# Side-chain swaps in an antibody Fv against integrase

The target was integrase from Pseudomonadota, possibly a single domain of it: MIRFGPHIRLTRRETERFKLITDLEPVGIRTLADLDAYIAQCKAHYWGVSRDTQFLHWLIDREYQKCRSAA

The starting Fv had a heavy chain (HC) and a light chain (LC), each numbered sequentially: VH: EVQLVESGGGLVKPGGSLRLSCAASGFTFSSSEMHWVRQTPEKRLEWVATIDWDDDDKYFPDSVKGRFTISRDNAKNSLYLQMNSLRAEDTAVYYCARGPGFDPSSGSWSDEVWGQGTTVTVSS VL: DIVMTQTPLSLSVTPGQPASISCKSSQRVDSSYGNAYLNWYLQKPGQSPQLLIYYVSNRASGVPDRFSGSGSGTDFTLKISRVEAEDVGVYYCMQDYLFRLTFGGGTKVEIK

The predicted pose of the binder on its target:
């Protein structure tokens, strides 16, 4: 994740990984709030408490953590 | 069935180097997060390294950062740990582990898996 | 670093009796979006560690329902409703927050 003062940009690799995992492309991500809203959208789309849903949510959180750790 | 087999352990002097290997089978290695975890003679478990699906995202605790390198060869289904500037406190059984398995084509998940370990002894 | 503290250090249990193991973290191990990524492992004598419970309360495949996990925030518990002979070994908790994996010191469970 690249920072520009108060703004952010996902790298091409980060965008592609999120799209691969969620099938929902992150578009218009310009602030941390935009990224947080995208994560919430993904988890709302894949709602539930099943084992597969819990692992998918974990995988989404993993990618978010990687973005935050790079910043 | 999922198998992880570690190799390359042995006796090495302080300041020396050693390379561990982990041969993976029974799952899609190229889509798996992989870890190295060690167990000290006192039976403490210590995380050593994590590598993501490809060779770009690597994570280490401060205790080994700059001395250890993790890598993978997805064509050979193999994980590696390069250990440099070895110290007595690096003496341990080293396990490779696969994180939760994900297959996008099937949407199926599987639990993490641990190997049997390989012993590294750092001693004068 | 997040320090994981397990209590007790050892536990001697009569077969058929319950057992409880505590794992406390020095700080929160949850994400802002969900449950803590806290696991429990069992290492039987002469074996490698094996996943028992993932994400606080979910049993791994093949784990008997006498094992249960609970907790939130910094306090987590593994319970065995009725200890059996095959449950002997060392139990470890582990957390993974922001790629800083840390393990508890272990709890040795023995049959009395």
């Amino acid at each position: 994740m690249i920072r520009f003062g108060p703004h952010i940009r996902l790298t091409r690799r980060e965008t592609e990984r999120f799209k691969l995992i969620t099938d929902l492309e992150p578009v218009g991500i310009r602030t941390l709030a935009d990224l947080d809203a995208y994560i919430a959208q993904c988890k709302a789309h894949y709602w539930g408490v099943s084992r597969d849903t819990q692992f998918l949510h974990w995988l989404i959180d993993r990618e978010y953590q990687k973005c935050r750790s790079a910043a | 069935e999922v198998q992880l087999v570690e190799s390359g352990g042995g006796l090495v002097k302080p300041g020396g180097s050693l390379r561990l290997s982990c041969a993976a089978s029974g799952f899609t290695f190229s889509s798996s997060e992989m870890h190295w975890v060690r167990q000290t003679p006192e039976k403490r478990l210590e995380w050593v390294a994590t590598i993501d699906w490809d060779d770009d995202d690597k994570y280490f605790p401060d205790s080994v950062k700059g001395r250890f390198t993790i890598s993978r060869d997805n064509a050979k289904n193999s994980l590696y740990l390069q250990m440099n500037s070895l110290r007595a406190e690096d003496t341990a059984v080293y396990y490779c582990a696969r994180g939760p398995g994900f297959d996008p084509s099937s949407g199926s998940w599987s639990d993490e898996v641990w190997g049997q370990g390989t012993t590294v002894t750092v001693s004068s | 670093d997040i320090v994981m503290t397990q209590t007790p250090l050892s536990l001697s249990v009569t077969p058929g009796q319950p057992a409880s193991i505590s794992c406390k973290s020095s700080q929160r191990v949850d994400s802002s979006y969900g449950n803590a990524y806290l696991n429990w492992y069992l290492q039987k004598p002469g074996q490698s560690p094996q996943l028992l419970i993932y994400y606080v309360s979910n049993r791994a495949s093949g784990v008997p329902d006498r094992f249960s996990g609970s907790g939130s925030g910094t306090d987590f518990t593994l319970k065995i409703s009725r200890v059996e002979a095959e449950d002997v070994g060392v139990y470890y908790c582990m957390q993974d927050y922001l790629f800083r994996l840390t393990f508890g010191g272990g709890t040795k469970v023995e049959i009395k």

All structures and binding changes came from a model's predictions for each variant, and none was measured.

## Trial 1

The first swap was G to R at HC position 107, in CDR-H3, where glycine made no lasting target contact. Predicted engagement faded relative to the starting design, which remained the parent, the best design so far. The variant could not be placed confidently. The loop may have needed glycine's flexibility or tolerated positive charge poorly.

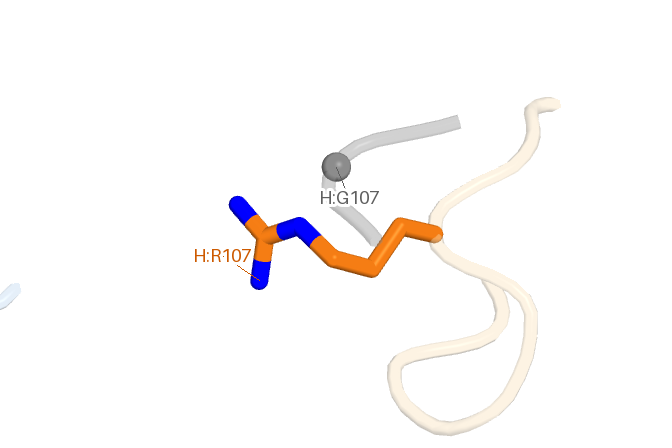
G to R at HC position 107, with no target residue near enough to draw; close-ups show old side chains gray, new ones orange and target residues blue. Only one of the repeated predictions is pictured each time, with dashes for its possible hydrogen bonds; the text follows the consensus of the predictions, so the two can differ.

## Trial 2

W to Y at HC position 109 came with Y to F at LC position 33. HC W109 had touched target D52, F55 and L59, with a backbone hydrogen bond to R51. LC Y33, in CDR-L1, had rested against target D36, I39, K43 and Y64, hydrogen-bonding to D36.

The variant outperformed the parent as a predicted binder, and both swaps were kept. HC Y109 lay against target R51 and F55. LC F33 lost the hydrogen bond but kept its neighbors and added target A40, suggesting that the ring mattered more than the hydroxyl. Neither swap could be credited alone.

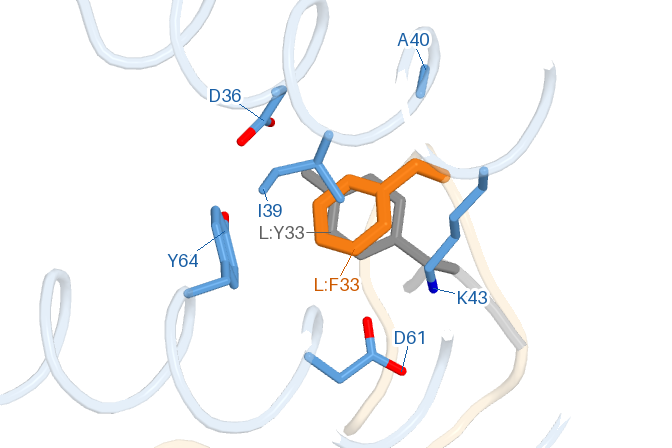
Y to F at LC position 33, with target D36, I39, A40, K43 and Y64.

## Trial 3

The swaps were E to W at HC position 33 and Y to N at HC position 59. The glutamate, in CDR-H1, had touched target W58 and formed a salt bridge with R62; the tyrosine had grazed target K66 and S69.

In the model, the pair appeared to compromise binding severely and was dropped. No reliable pose emerged. Replacing a charge partner of target R62 with a bulky ring was a plausible cause.

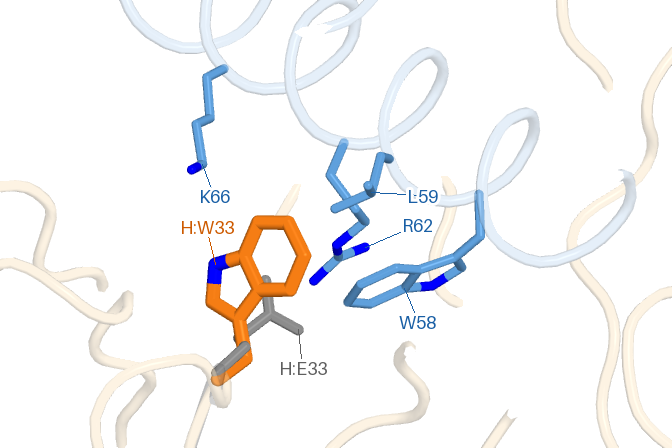
E to W at HC position 33, overlaid on the parent's pose, with target W58 and R62.

## Trial 4

D to F at HC position 54 accompanied G to H at LC position 34. The aspartate, in CDR-H2, had formed salt bridges with target R13 and R17, while the glycine had brushed target K43.

Applied to the parent, the swaps strongly disfavored predicted binding and were discarded. The complex was uncertain, but phenylalanine could not have balanced the arginines' charge, which may have contributed.

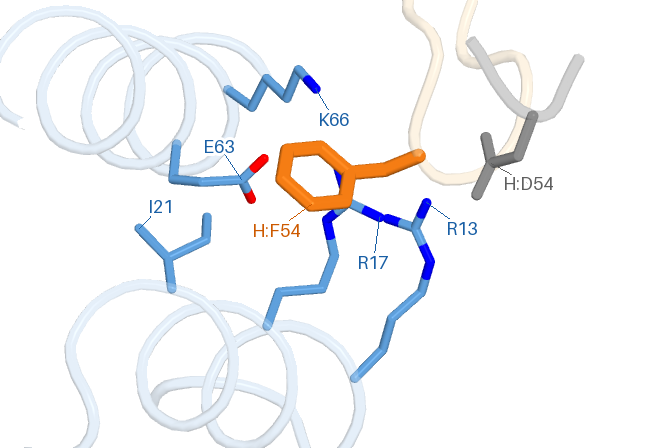
D to F at HC position 54, overlaid on the parent's pose, with target R13 and R17.

## Trial 5

S to D at LC position 31 altered a CDR-L1 residue with no stable target contact. The predicted effect was reduced engagement, so the parent stood. The new aspartate sat near target D61, while LC F33 lost target A40 and K43, and HC W53 lost target L59. In this pose, the neighboring negative charges may have disturbed the packing.

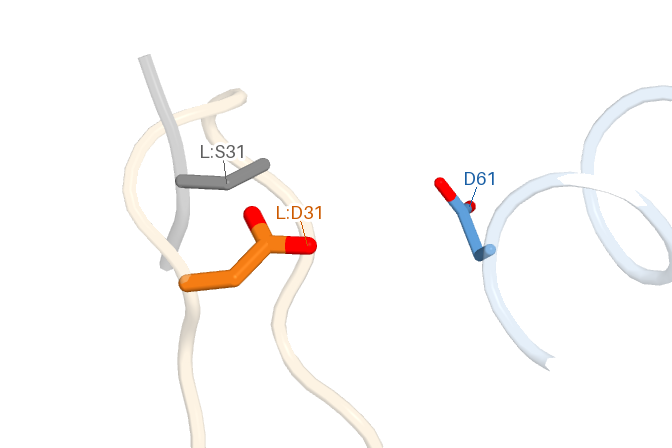
S to D at LC position 31, with target D61.

## Trial 6

G to P at HC position 99 was paired with D to N at LC position 96. The CDR-H3 glycine had no regular target partner; the CDR-L3 aspartate had formed a salt bridge with target R62.

Predicted engagement intensified, and the variant became the parent. The proline made no lasting contact and the asparagine only grazed target Q65, but the pose shifted. HC D52 exchanged target R17 for R62 and escaped the like charge of E63. HC W53 reached target R62, and HC D54 exchanged target R17 for K66. The gain may have come from this rearrangement, which could not be assigned to either swap.

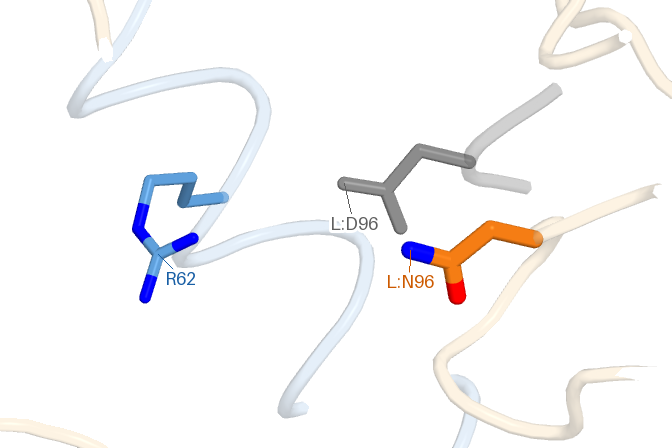
D to N at LC position 96, with target R62.

## Trial 7

The swaps were D to R at HC position 55 and S to D at HC position 106. The aspartate had formed salt bridges with target R13 and R17, and the serine had skimmed target R51.

The parent remained the better predicted binder. HC R55 found no steady partner, HC D106 still only skimmed target R51, and HC D54 moved from target K66 to R13. Reversing a charge beside the target's arginines probably cost more than the new acid returned.

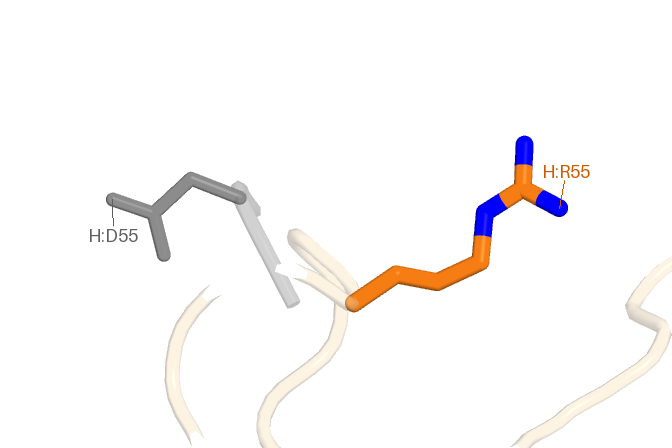
D to R at HC position 55, with the parent overlaid on the new pose and no target residue in range.

## Trial 8

S to K at HC position 31 came with L to K at LC position 98. The serine had no persistent contact, whereas the CDR-L3 leucine had rested against target Q65 and R68.

The pair appeared to damage modelled binding badly and was dropped. No trustworthy pose was found, though a lysine beside target R68 could have replaced packing with repulsion.

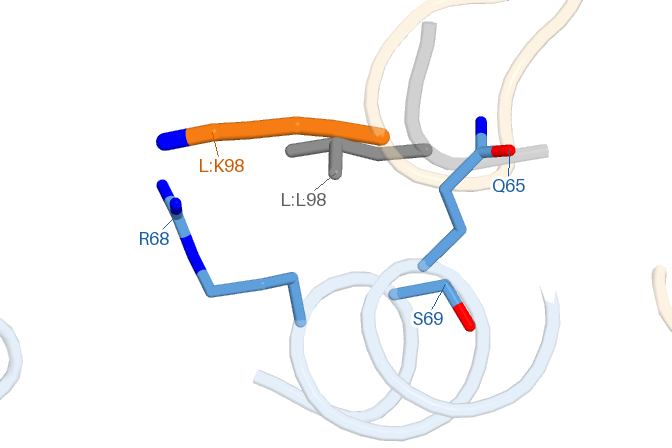
L to K at LC position 98, overlaid on the parent's pose, with target Q65, R68 and S69.

## Trial 9

S to D at LC position 31 was tried again, now on the parent from trial 6. The serine still lacked a stable target contact.

Here the swap favored predicted binding and was kept. The aspartate again lay near target D61, but LC N35 gained a hydrogen bond to that residue, LC L98 gained a backbone hydrogen bond to target Q65, and HC D57 settled against target K66. Salt bridges were lost from HC D54 to target K66 and from HC D55 to target R13 and R17. The shifted pose may have let the loop accommodate the charge, although the aspartate's own contact did not explain the gain.

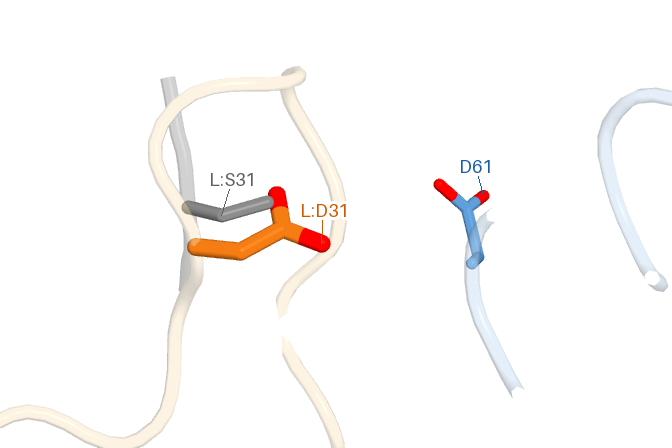
S to D at LC position 31, with target D61.

## Trial 10

A to S at LC position 36 added a hydroxyl to a CDR-L1 residue without a regular target partner. Predicted engagement was comparable to the parent's, and alanine stayed. Serine found no partner either, which probably explained the indifference.

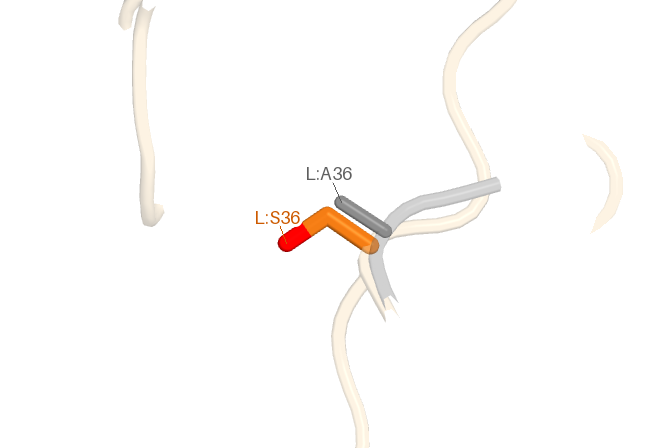
A to S at LC position 36, with no target residue in range.

## Trial 11

S to T at HC position 110 added a methyl group at a CDR-H3 site with no lasting target contact. Predicted engagement held steady, and the parent was retained. Threonine also stayed off the target, so its extra bulk apparently mattered little.

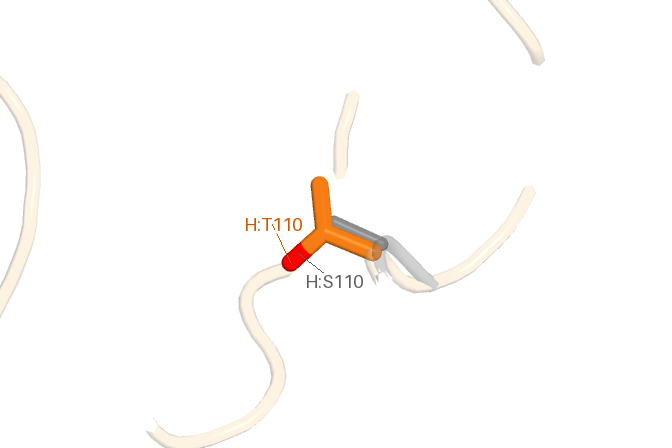
S to T at HC position 110, with no target residue in range.

## Trial 12

Y to R at HC position 109 accompanied Y to M at LC position 97. By now HC Y109 lay against target W58, and LC Y97 against target Q65.

The parent was by far the better predicted binder and was kept. The variant had no dependable pose. Losing either ring's flat packing surface could have been responsible.

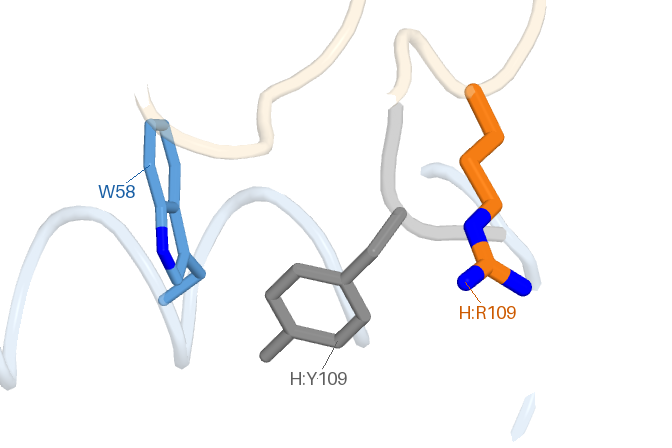
Y to R at HC position 109, overlaid on the parent's pose, with target W58.

## Trial 13

Y to L at HC position 109 was combined with D to H at LC position 31. The tyrosine had touched target W58, and the aspartate had sat near target D61.

The pair appeared to weaken computed binding greatly and was rejected. Leucine scarcely reached target W58, histidine leaned on target Y64, and HC D57 lost its salt bridges to target R13 and R17, although HC D55 gained bridges to R13 and K66. Together with trial 12, this suggested that HC position 109 suited an aromatic ring, though neither trial isolated it.

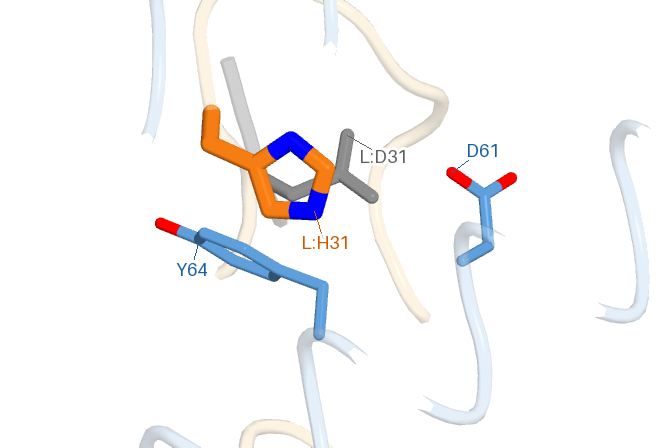
D to H at LC position 31, with target D61 and Y64.

## Trial 14

Y to N at LC position 37 changed a CDR-L1 residue that had both pressed against target Q65 and hydrogen-bonded to it.

The swap strongly disfavored predicted binding, and tyrosine stayed. Asparagine, probably too short, made no stable contact. LC S32 gained target Y64, but HC P104, S105 and Y109 lost target F55, R51 and W58, respectively. The tyrosine therefore seemed to help seat CDR-H3 as well.

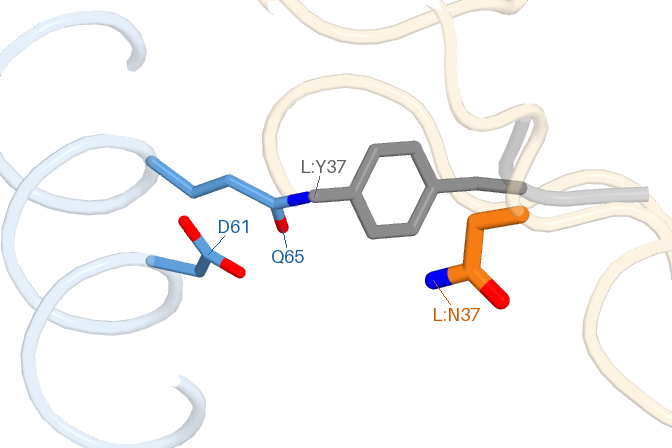
Y to N at LC position 37, with target D61 and Q65.

## Trial 15

P to Y at HC position 104 came with F to D at LC position 99. The proline had rested on target F55, and the phenylalanine on target Q65 and K66.

The predicted effect was sharply reduced engagement, so both swaps were dropped. With no credible pose, a reshaped CDR-H3 and lost CDR-L3 packing both remained possible causes.

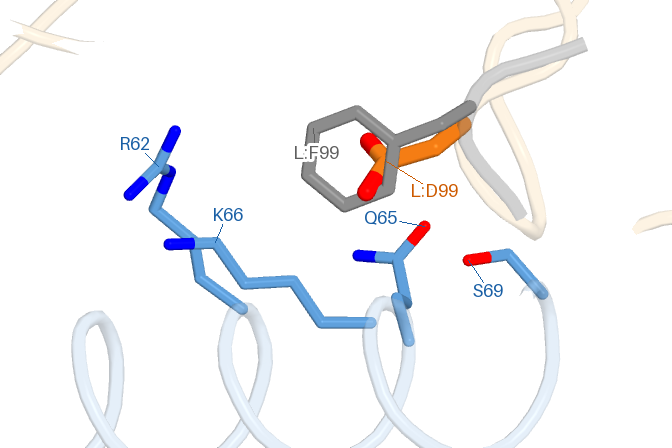
F to D at LC position 99, overlaid on the parent's pose, with target Q65 and K66.

## Trial 16

D to N at LC position 31 neutralized the side chain near target D61 while preserving its size. Predicted engagement faded, and aspartate stayed. Asparagine brushed target Y64, and LC L98 gained target S69. These contacts did not explain the loss, since relieving like-charge repulsion would ordinarily help.

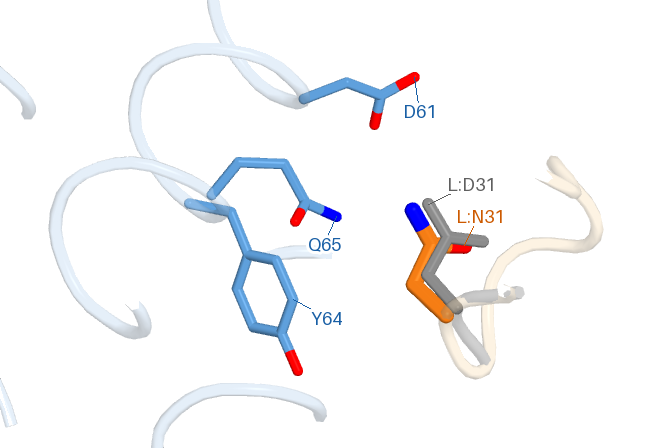
D to N at LC position 31, with target D61, Y64 and Q65.

## Trial 17

D to W at HC position 57 accompanied F to R at LC position 33. The aspartate had formed salt bridges with target R13, R17 and K66; the phenylalanine had lain against target D36, I39 and Y64.

The parent remained much the better predicted binder. The variant could not be positioned reliably, perhaps because it removed an acid from a basic patch and put a charge on a largely nonpolar one.

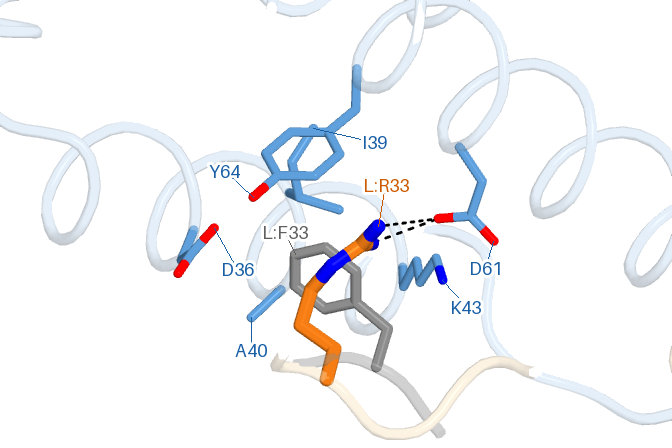
F to R at LC position 33, with target D36, I39, K43 and Y64.

## Trial 18

The swaps were P to L at HC position 99 and A to T at LC position 36, neither previously in steady contact with the target.

They appeared to compromise modelled binding and were not kept. Neither new residue engaged the target, so contacts offered no explanation, though loop shape may have changed.

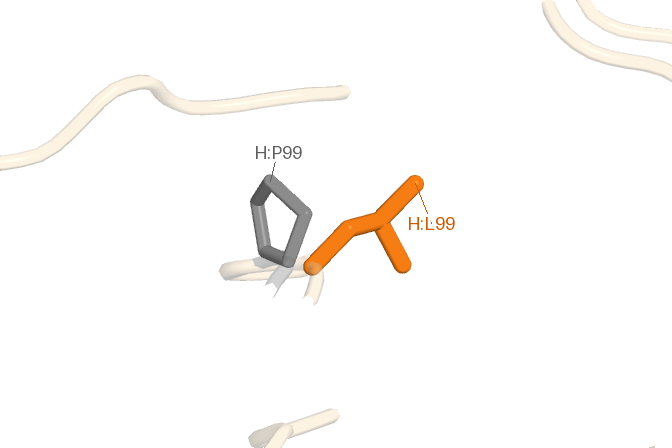
P to L at HC position 99, with no target residue in range.

## The resulting design

The best design was the parent established in trial 9: VH: EVQLVESGGGLVKPGGSLRLSCAASGFTFSSSEMHWVRQTPEKRLEWVATIDWDDDDKYFPDSVKGRFTISRDNAKNSLYLQMNSLRAEDTAVYYCARPPGFDPSSGSYSDEVWGQGTTVTVSS VL: DIVMTQTPLSLSVTPGQPASISCKSSQRVDDSFGNAYLNWYLQKPGQSPQLLIYYVSNRASGVPDRFSGSGSGTDFTLKISRVEAEDVGVYYCMQNYLFRLTFGGGTKVEIK

It carried HC P99 and Y109 with LC D31, F33 and N96. Its predicted binding was far better than the starting design's, and its interface was modelled with confidence.

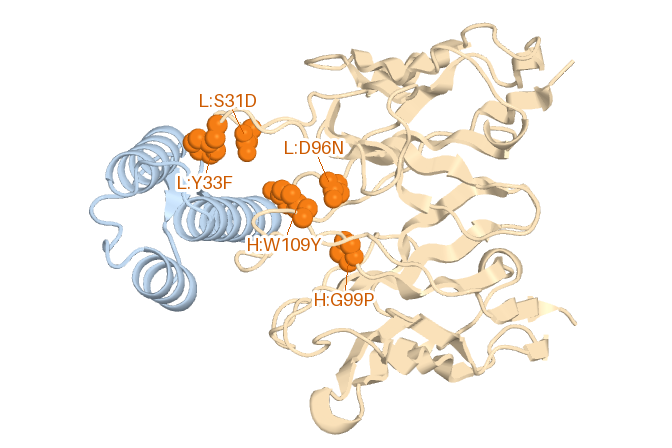
The final complex, with the target pale blue, the binder pale orange and side chains that differ from the start as orange spheres.

## What the predictions favored

The predictions favored acids facing the target's basic residues: HC E33 and D52 at target R62, HC D52 and D57 at target K66, and HC D54, D56 and D57 around target R13 and R17. Rings suited the nonpolar surfaces, with HC W53, F102, P104 and Y109 covering the patch formed by target F55, W58 and L59, and LC F33 meeting target I39 and Y64.

Around target Q65, the favored side chains were large and aromatic or aliphatic: LC Y37, Y97, L98 and F99. Evidence was clearest for LC Y37, since the others changed only in paired swaps. Aspartate was preferred at LC position 31, but only after HC P99 and LC N96 were in place.

The changes to avoid were removing the acids that faced the basic patch, replacing interface aromatics with small or charged residues, and adding arginine or lysine, which accompanied weaker predicted binding wherever it was tried.